# Antibody mutations against a BrnT family toxin

The target, a BrnT family toxin: MKIAGFDWDEGNWPKCGKHGVSRDEIEQVLLGTPAVMPDSTQDEPRMRAIGKTDVGRYAFLVFMLRKKDEKTWLRPISARYMHQKEVSHYENQI

The starting antibody Fv, numbered sequentially along each chain: VH: QVQLQQSGPRLVRPSQTLSLTCAISGDSVTDTIVYWSWIRQSPSRGLEWLGRTYLIMKWWNDYAVSVKSRITVNPDTSRNQFTLQLNSVTPEDTALYYCARAGGEPDSYSRSLFHYWGQGTLVTVSS VL: QSALTQPASVSGSPGQSITISCTGTSSDIGGNNYVNWYQQHPDKAPKVLLYEVSKRASGVSSRFSGSKSGNTASLTISGLQAEDQADYHCSSFSIGEGVVFGGGTKLTVL

Computed backbone of the complex, before any changes:
């Protein structure tokens, strides 16, 4: 899938950063090799993602895909760092 | 203009697999943020969503609880179509089967709002 | 046994208003605004009338309106016309089930 970029506007920023994950860190996670799965609690194209920032810190993200001008954009919705218990659980599964 | 054209057999015997195909024009089955679904309709149960396939980074499937043990929905990227396979059919699976597309509309992001429907295929399950 | 309950039939005369109900639970109608209505004429596929409870699809007359309260959604057709004679289906997003539909309502215009 070819991604044109990130869809940031006043509707999702600074809201998406309210738990302390920076915009740069969110983009680092989504441009890396995150583990992704559909968010089945919503009737929108939301995805859950787990991945690392450039310095190796795990984050849990929710993002949505948006079509704009026939291109696909990533729209971050929420982001938080993972607690150590969550990190340990995730790493035992991989 | 998106159009969905269905094909497949109209009579299937009990215990066999029901297989239907939905050919897509005006869009690609690999289009992102669209959901390729099967829905059936019978007098006793009305409309019943069966499942979907969609491409977001990789292929995903969601299936209705009532059929999830017997259903498979697959894309066929080379033919620009998607298929339904429903195993171990009984006469209770007799219905008018529709393929449908949800998503891809500018005014809604809903994964369950079906703007495009195929023409329908009446499948009878009988000896 | 559809997941959402609709009356099997309703009728009205031209010019009147009618309402079709769609009742679910807190897991679907009561829990979200992804409630849709479809119109289906004989031998045709369903067509979207309303989405997100009350929003009209493109080209749909303002005679069609929608609302919900608690676990019940309603479709109201005002100024009833002969061409409104059709089947009407509600649907909702349902956590854990995906998409659920009502049993359908046959509207007869007398």
């Amino acid at each position: 899938m070819k991604i044109a970029g990130f869809d940031w506007d006043e509707g999702n920023w600074p809201k998406c950063g309210k738990h302390g994950v920076s915009r740069d860190e969110i983009e680092q996670v989504l441009l890396g090799t995150p583990a992704v799965m559909p968010d089945s609690t919503q009737d929108e194209p939301r995805m859950r993602a787990i991945g690392k920032t450039d310095v190796g810190r795990y984050a849990f993200l929710v993002f949505m895909l948006r079509k704009k001008d026939e291109k696909t954009w990533l729209r971050p919705i929420s982001a938080r760092y993972m607690h150590q218990k969550e990190v340990s659980h995730y790493e035992n599964q991989i | 203009q998106v159009q969905l054209q269905q094909s497949g057999p109209r009579l299937v015997r009990p215990s066999q697999t029901l297989s239907l195909t939905c050919a897509i024009s005006g869009d690609s089955v690999t289009d992102t943020i669209v959901y390729w679904s099967w829905i059936r309709q019978s007098p006793s149960r009305g409309l019943e969503w069966l499942g979907r396939t969609y491409l977001i980074m990789k292929w995903w499937n969601d299936y209705a609880v009532s059929v999830k043990s017997r259903i498979t929905v697959n894309p066929d990227t080379s033919r620009n179509q998607f298929t339904l396979q429903l195993n171990s059919v009984t006469p209770e699976d007799t219905a008018l089967y529709y393929c449908a597309r949800a998503g891809g509309e500018p005014d809604s992001y809903s994964r369950s709002l079906f703007h495009y429907w195929g023409q329908g295929t009446l499948v009878t399950v009988s000896s | 046994q559809s997941a959402l309950t609709q009356p099997a039939s309703v009728s009205g005369s031209p010019g009147q208003s009618i309402t079709i109900s769609c009742t679910g639970t807190s897991s679907d109608i009561g829990g979200n605004n992804y409630v849709n209505w479809y119109q289906q004429h004989p031998d045709k596929a369903p067509k979207v009338l309303l989405y997100e409870v009350s929003k009209r699809a493109s080209g749909v007359s303002s005679r069609f309106s929608g609302s919900k309260s608690g676990n019940t959604a309603s479709l109201t057709i005002s100024g009833l016309q002969a061409e409104d004679q059709a089947d009407y289906h509600c649907s909702s997003f349902s956590i854990g089930e995906g998409v659920v539909f009502g049993g359908g309502t046959k509207l007869t215009v007398l």

Every structure and change in binding described here is a prediction rather than a measurement.

## The target's Asp43 loop and the Arg66–Lys67 strand

Round 1. Suppose the starting design, our first parent, receives glycine in place of heavy Ser112 and valine in place of light Ile95. What happens to binding?

Result: It is predicted to weaken, so the parent stays. Ser112 hydrogen-bonds to target Asp43 through both backbone and side chain, whereas glycine hardly reaches it. Light position 95 only grazes target Thr41 either way, making the lost bonds the likelier cause.

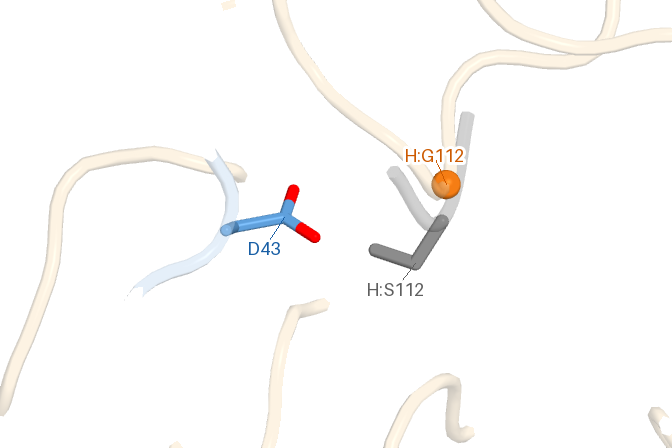
Glycine in place of heavy Ser112 beside target Asp43, with the old side chain gray, the new orange and the target blue. Here and below, any dashes link polar atoms that lie close in one sampled model; a bond that most other predictions lack is treated as absent in the text.

Round 2. Does it help or hurt to put leucine in place of heavy Tyr35, serine in place of heavy Tyr109 and aspartate in place of heavy Ser110?

Result: It hurts predicted binding badly. The variant has no reliable pose. In the parent, Tyr109 lies against and hydrogen-bonds to target Arg66, while Ser110 bonds to target Asp43. Removing the ring and setting acid beside acid could both be costly.

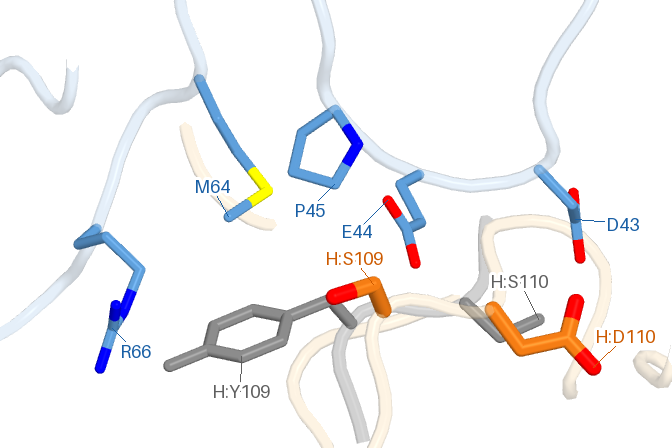
Heavy Ser109 and Asp110, overlaid on the parent's pose, with target Asp43, Glu44 and Arg66.

Round 3. With glutamine in place of both heavy Asp31 and heavy Arg111, would one anticipate weaker binding than the parent's?

Result: Yes, far weaker binding is expected. Asp31 forms a salt bridge with target Lys67, and Arg111 hydrogen-bonds along the target backbone from Gln42 to Glu44. Neutral glutamines plausibly loosen both anchors, though the variant cannot be placed with confidence.

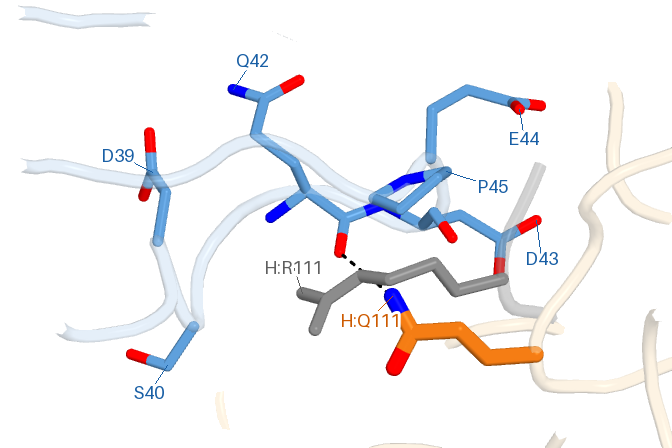
Glutamine in place of heavy Arg111, near target Gln42, Asp43 and Glu44.

Round 4. Is a variant with valine in place of heavy Thr32, arginine in place of light Tyr34 and glutamine in place of light Ile95 a stronger or weaker candidate?

Result: Stronger, by prediction, and it becomes the parent. Where tyrosine offers a hydrogen bond to target Glu44, arginine forms salt bridges with both Asp43 and Glu44, suiting this acidic loop. Val32 stays against target Met1 and trades a hydrogen bond to target Thr72 for a backbone bond to Lys67. Gln95 remains peripheral. Charge pairing is an attractive explanation, but no mutation is tested alone.

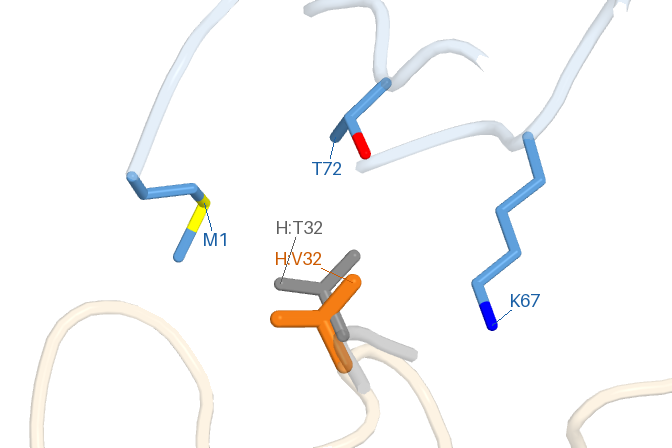
Valine in place of heavy Thr32, with target Met1, Lys67 and Thr72.

Round 5. Is binding raised, lowered or preserved by aspartate in place of heavy Val32 and tryptophan in place of both heavy Tyr35 and heavy Tyr109?

Result: Predicted binding is lowered. Positions 32 and 35 keep their contacts, Trp109 shifts from target Pro45 to Glu44, and heavy Trp60 loses target Val36 and Met47. A charge beside the target's nonpolar Met1, or the bulkier rings, may be responsible.

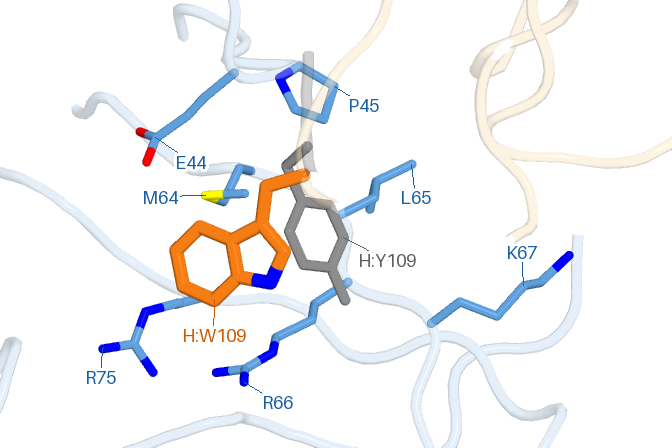
Tryptophan in place of heavy Tyr109, with target Glu44, Pro45, Met64 and Arg66.

Round 6. Take tyrosine in place of heavy Ile33, glutamine in place of heavy Tyr109 and leucine in place of light Gln95. Which word fits the binding, stronger or weaker?

Result: Much weaker, as modelled. No dependable pose emerges. Ile33 nestles among target Pro45, Leu65, Arg66 and Lys67, where tyrosine may not fit. Glutamine probably cannot reproduce Tyr109's broad contact with target Pro45, Met64 and Arg66.

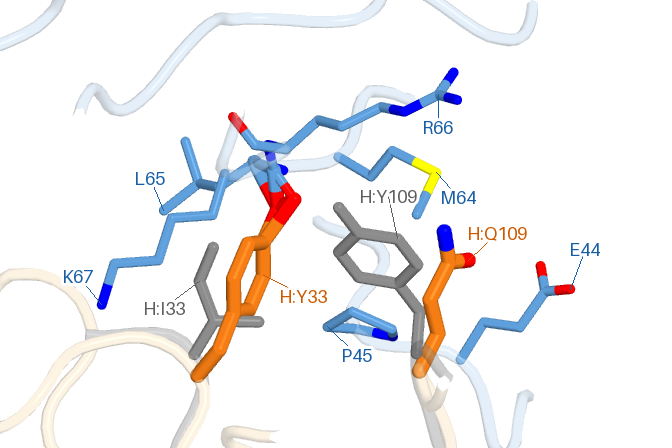
The mutations to heavy Tyr33 and Gln109, with target Pro45 and Met64 through Lys67.

Round 7. Suppose leucine is introduced in place of both heavy Asp31 and heavy Val34. How does binding respond?

Result: It is expected to weaken greatly. Neither leucine holds a lasting contact, and target Lys67 loses its salt bridge, its hydrogen bond with heavy Val32 and its packing with heavy Ile33. As in round 3, the acid at 31 appears important.

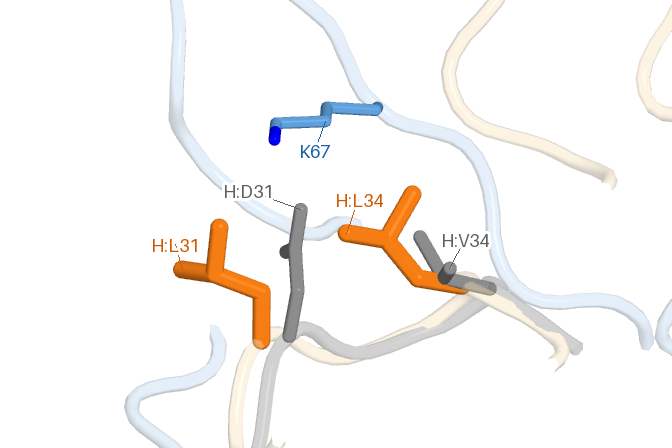
Leucine in place of heavy Asp31 and Val34, near target Lys67.

## The hydrophobic patch and the neighboring loop

Round 8. Does phenylalanine in place of both heavy Leu55 and heavy Met57 hurt or help?

Result: It helps predicted binding, and both mutations enter the parent. Phe57 meets the same target residues as methionine: Met1, Val36 and Phe63. Phe55 brushes target Met1, where leucine has no stable contact. A rigid ring may fill this nonpolar patch better, although the contacts alone do not explain the gain.

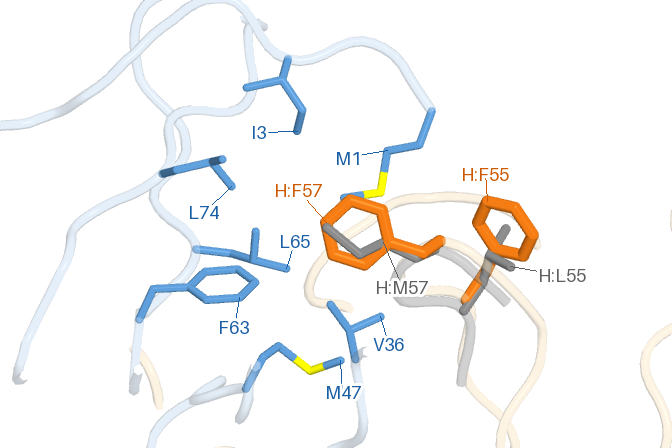
Phenylalanine in place of heavy Leu55 and Met57, with target Met1, Val36 and Phe63.

Round 9. Would one anticipate poorer binding with glutamate in place of heavy Tyr54, phenylalanine in place of heavy Tyr109 and glycine in place of heavy Ser110?

Result: Yes, much poorer binding is predicted. Glu54 still rests on target Pro38, but brings charge to a nonpolar ring. Gly110 gives up the hydrogen bond to target Asp43, and Phe109 slides from target Arg66 toward Glu44. Heavy Ile56 and Phe57 also lose some packing, so the damage may be shared.

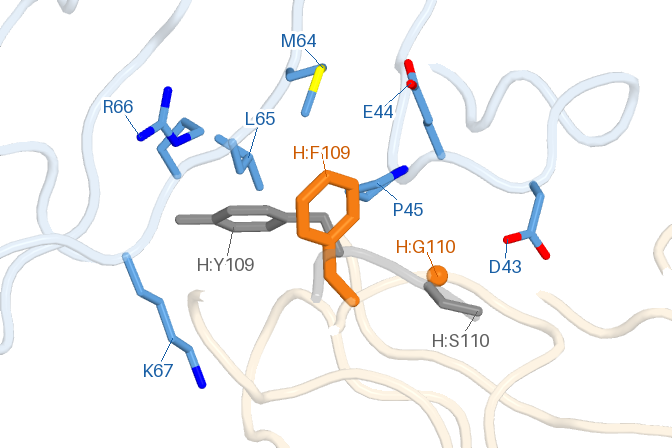
The mutations to heavy Phe109 and Gly110, with target Asp43, Glu44, Pro45 and Arg66.

Round 10. Do lysine in place of heavy Asp31, arginine in place of heavy Tyr54 and glutamate in place of heavy Arg111 make a stronger or weaker candidate?

Result: Far weaker, by prediction. Without a trustworthy pose, the parent's contacts are the guide: Lys31 would face target Lys67, and Glu111 would face target Asp43 and Glu44. Both reversals probably repel, and the ring covering target Pro38 is gone too.

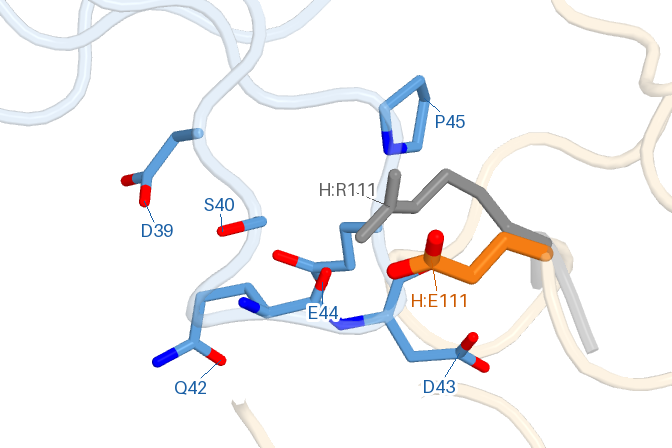
Glutamate in place of heavy Arg111, overlaid on the parent's pose, near target Asp43 and Glu44.

Round 11. Do methionine in place of heavy Phe57, tyrosine in place of light Arg34 and isoleucine in place of light Gln95 raise, lower or preserve binding?

Result: They lower computed binding. All three restore starting residues. Positions 57 and 95 keep their partners, but Tyr34 cannot form the salt bridges to target Asp43 and Glu44. This supports a role for arginine without separating it from Phe57.

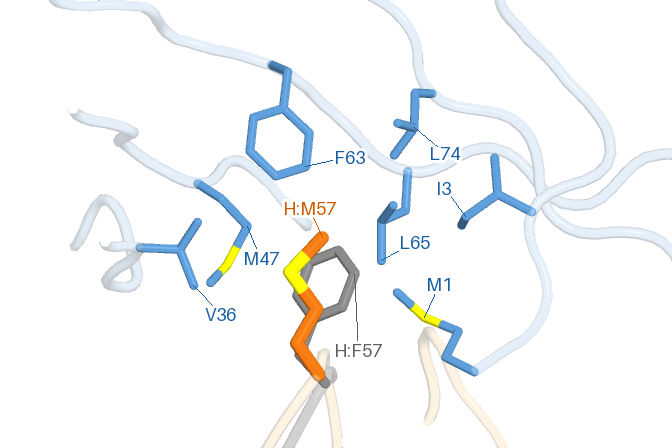
Methionine in place of heavy Phe57, with target Met1, Val36 and Phe63.

Round 12. Consider valine in place of heavy Ile33, histidine in place of heavy Arg111 and tyrosine in place of heavy Ser112. Stronger or weaker?

Result: Much weaker, as predicted. The shorter Val33 retains only target Leu65. His111 lies against target Glu44 and Pro45 without arginine's hydrogen bonds, and Tyr112 loses serine's hold on target Asp43. The grip on both strand and loop seems to suffer.

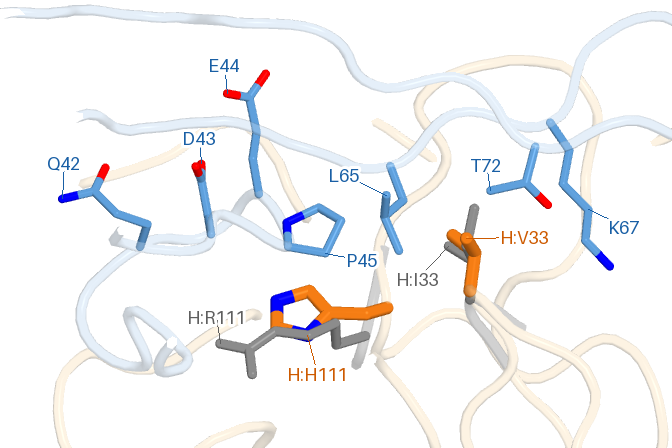
The mutations to heavy Val33 and His111, with target Asp43, Glu44, Pro45 and Leu65.

Round 13. Suppose the parent receives valine in place of heavy Ile56, lysine in place of light Arg34 and histidine in place of light Phe93. What follows for binding?

Result: It is predicted to weaken. Val56 keeps target Met47 but loses Leu65, and His93 exchanges contact with target Thr41 for a hydrogen bond to the target's Ser40 backbone. Lys34 makes no persistent contact, suggesting that arginine's reach and forked tip matter beyond its charge.

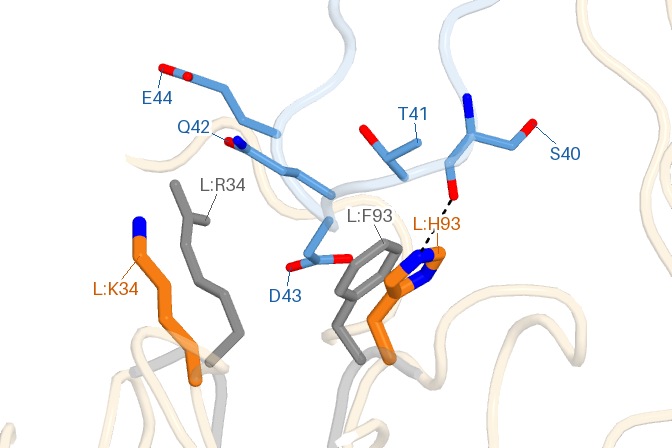
The mutations to light Lys34 and His93, with target Ser40 through Glu44.

## The core and rim of the interface

Round 14. Do aspartate in place of heavy Gly104 and alanine in place of light Ser94 hurt or help?

Result: Neither; predicted binding is about the same, and the parent stays. Neither position engages the target consistently, before or after.

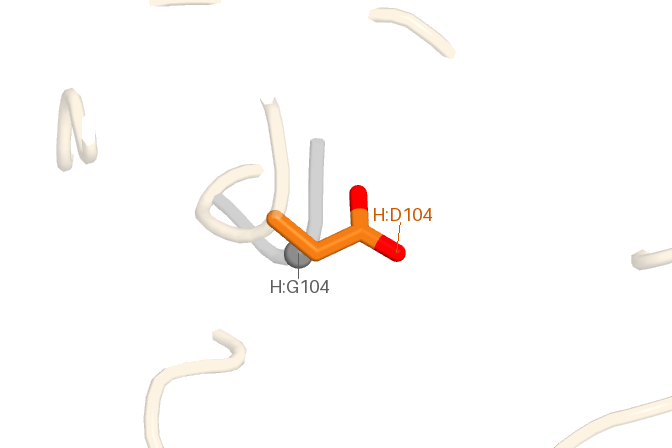
Aspartate in place of heavy Gly104, with no target residue near enough to draw.

Round 15. Would one anticipate weaker binding with tryptophan in place of heavy Ile33 and histidine in place of heavy Arg111?

Result: Yes, a large loss is expected. The pose is uncertain. Tryptophan may crowd isoleucine's niche by target Pro45 and Leu65, while histidine probably again fails to replace arginine's bonds to the target backbone.

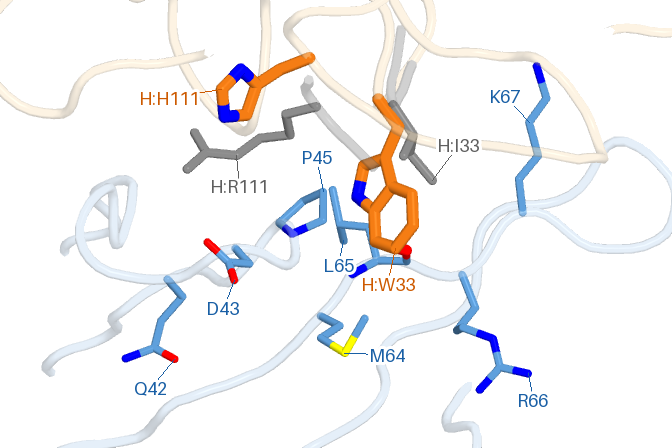
The mutations to heavy Trp33 and His111, with target Asp43, Pro45, Leu65 and Lys67.

Round 16. Is the candidate stronger or weaker with methionine in place of heavy Ile56 and leucine in place of heavy Phe57?

Result: Weaker, the prediction suggests. Met56 adds contact with target Pro45, but Leu57 no longer reaches target Phe63. Being hydrophobic may not suffice here without the size to span the patch.

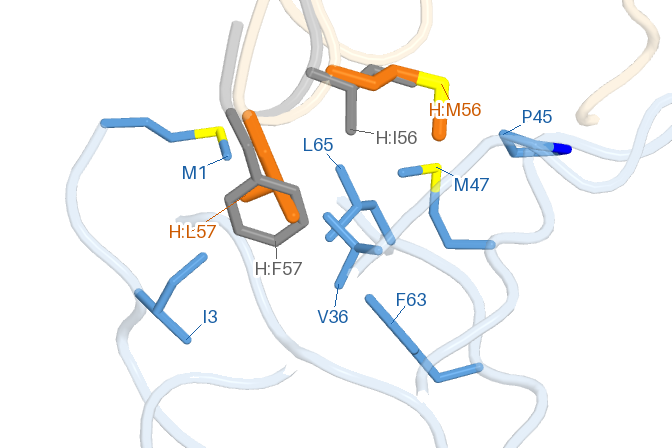
The mutations to heavy Met56 and Leu57, with target Met1, Val36, Pro45, Met47 and Phe63.

Round 17. Is binding raised, lowered or preserved by aspartate in place of heavy Gly104, histidine in place of heavy Ser108 and arginine in place of light Gln95?

Result: Predicted binding is raised, and all three mutations are kept. Unlike glycine, Asp104 forms a salt bridge with target Lys67. His108 stays off the target, and Arg95 merely skims target Thr41. The gain comes despite heavy Arg101 nearing the like-charged Lys67 and light Arg34 losing its bridge to target Glu44. Since Asp104 makes no bridge in round 14, its contribution seems to depend on the accompanying mutations.

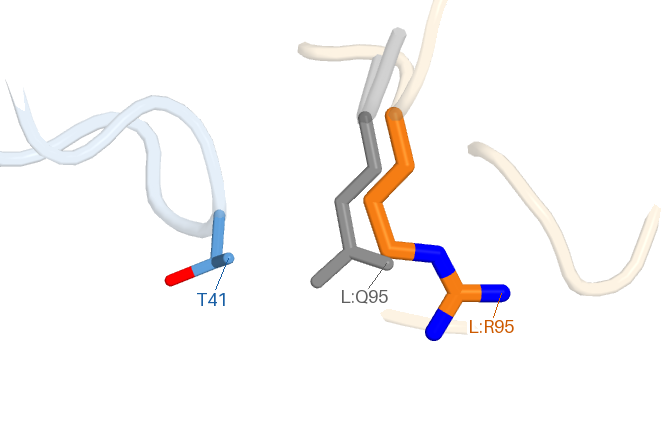
Arginine in place of light Gln95, near target Thr41.

Round 18. Take threonine in place of heavy Glu105, arginine in place of heavy Tyr109 and asparagine in place of light Asp28. Is binding stronger or weaker?

Result: Weaker, as computed. Tyr109 covers target Pro45, Met64 and Arg66 and hydrogen-bonds to the backbone of target Lys67. Arginine forfeits all this and puts positive charge near Arg66. It is the likeliest culprit, as the other two positions have no regular contact.

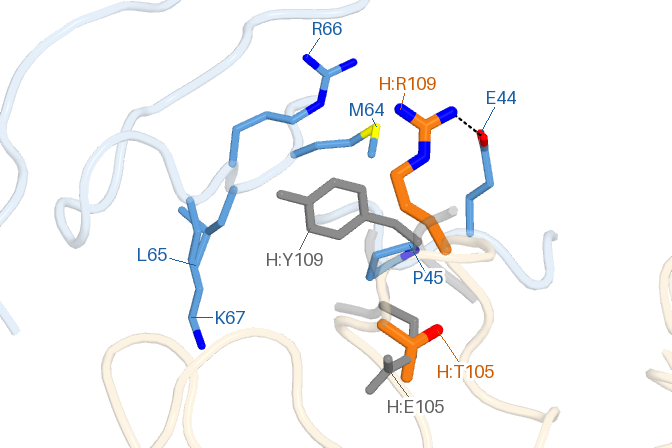
The mutations to heavy Thr105 and Arg109, with target Pro45, Met64, Arg66 and Lys67.

## The whole interface

The best design is the round 17 variant, predicted to bind far better than the start. It carries heavy Val32, Phe55, Phe57, Asp104 and His108, with light Arg34 and Arg95.

Its sequence: VH: QVQLQQSGPRLVRPSQTLSLTCAISGDSVTDVIVYWSWIRQSPSRGLEWLGRTYFIFKWWNDYAVSVKSRITVNPDTSRNQFTLQLNSVTPEDTALYYCARAGDEPDHYSRSLFHYWGQGTLVTVSS VL: QSALTQPASVSGSPGQSITISCTGTSSDIGGNNRVNWYQQHPDKAPKVLLYEVSKRASGVSSRFSGSKSGNTASLTISGLQAEDQADYHCSSFSRGEGVVFGGGTKLTVL

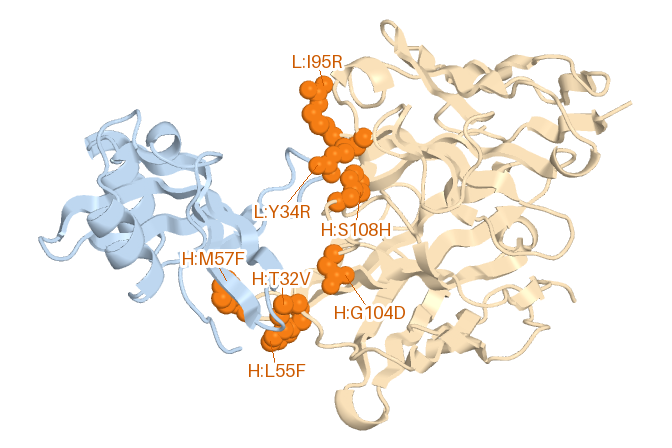
The final complex, with the target pale blue, the binder pale orange and side chains that differ from the start as orange spheres.

At the target's acidic Asp43 loop, the predictions favor hydrogen-bond donors and positive charge: serines at heavy 110 and 112 and arginines at heavy 111 and light 34, with light Phe93 alongside. At target Lys67 they favor an acid at heavy 31 and, in a suitable context, another at heavy 104. Between loop and strand, they favor isoleucine at heavy 33 and tyrosine at heavy 109. The target's hydrophobic patch, including Met1, Val36, Pro38, Met47 and Phe63, appears best covered by heavy Ile56 and the aromatic rings of heavy Tyr54, Phe55, Phe57 and Trp60.

The predictions argue against facing a target charge with a like charge, adding charge to nonpolar contacts, resizing heavy Ile33, and assuming that lysine or histidine can stand in for arginine. Because every round combines mutations, each of these preferences remains an inference.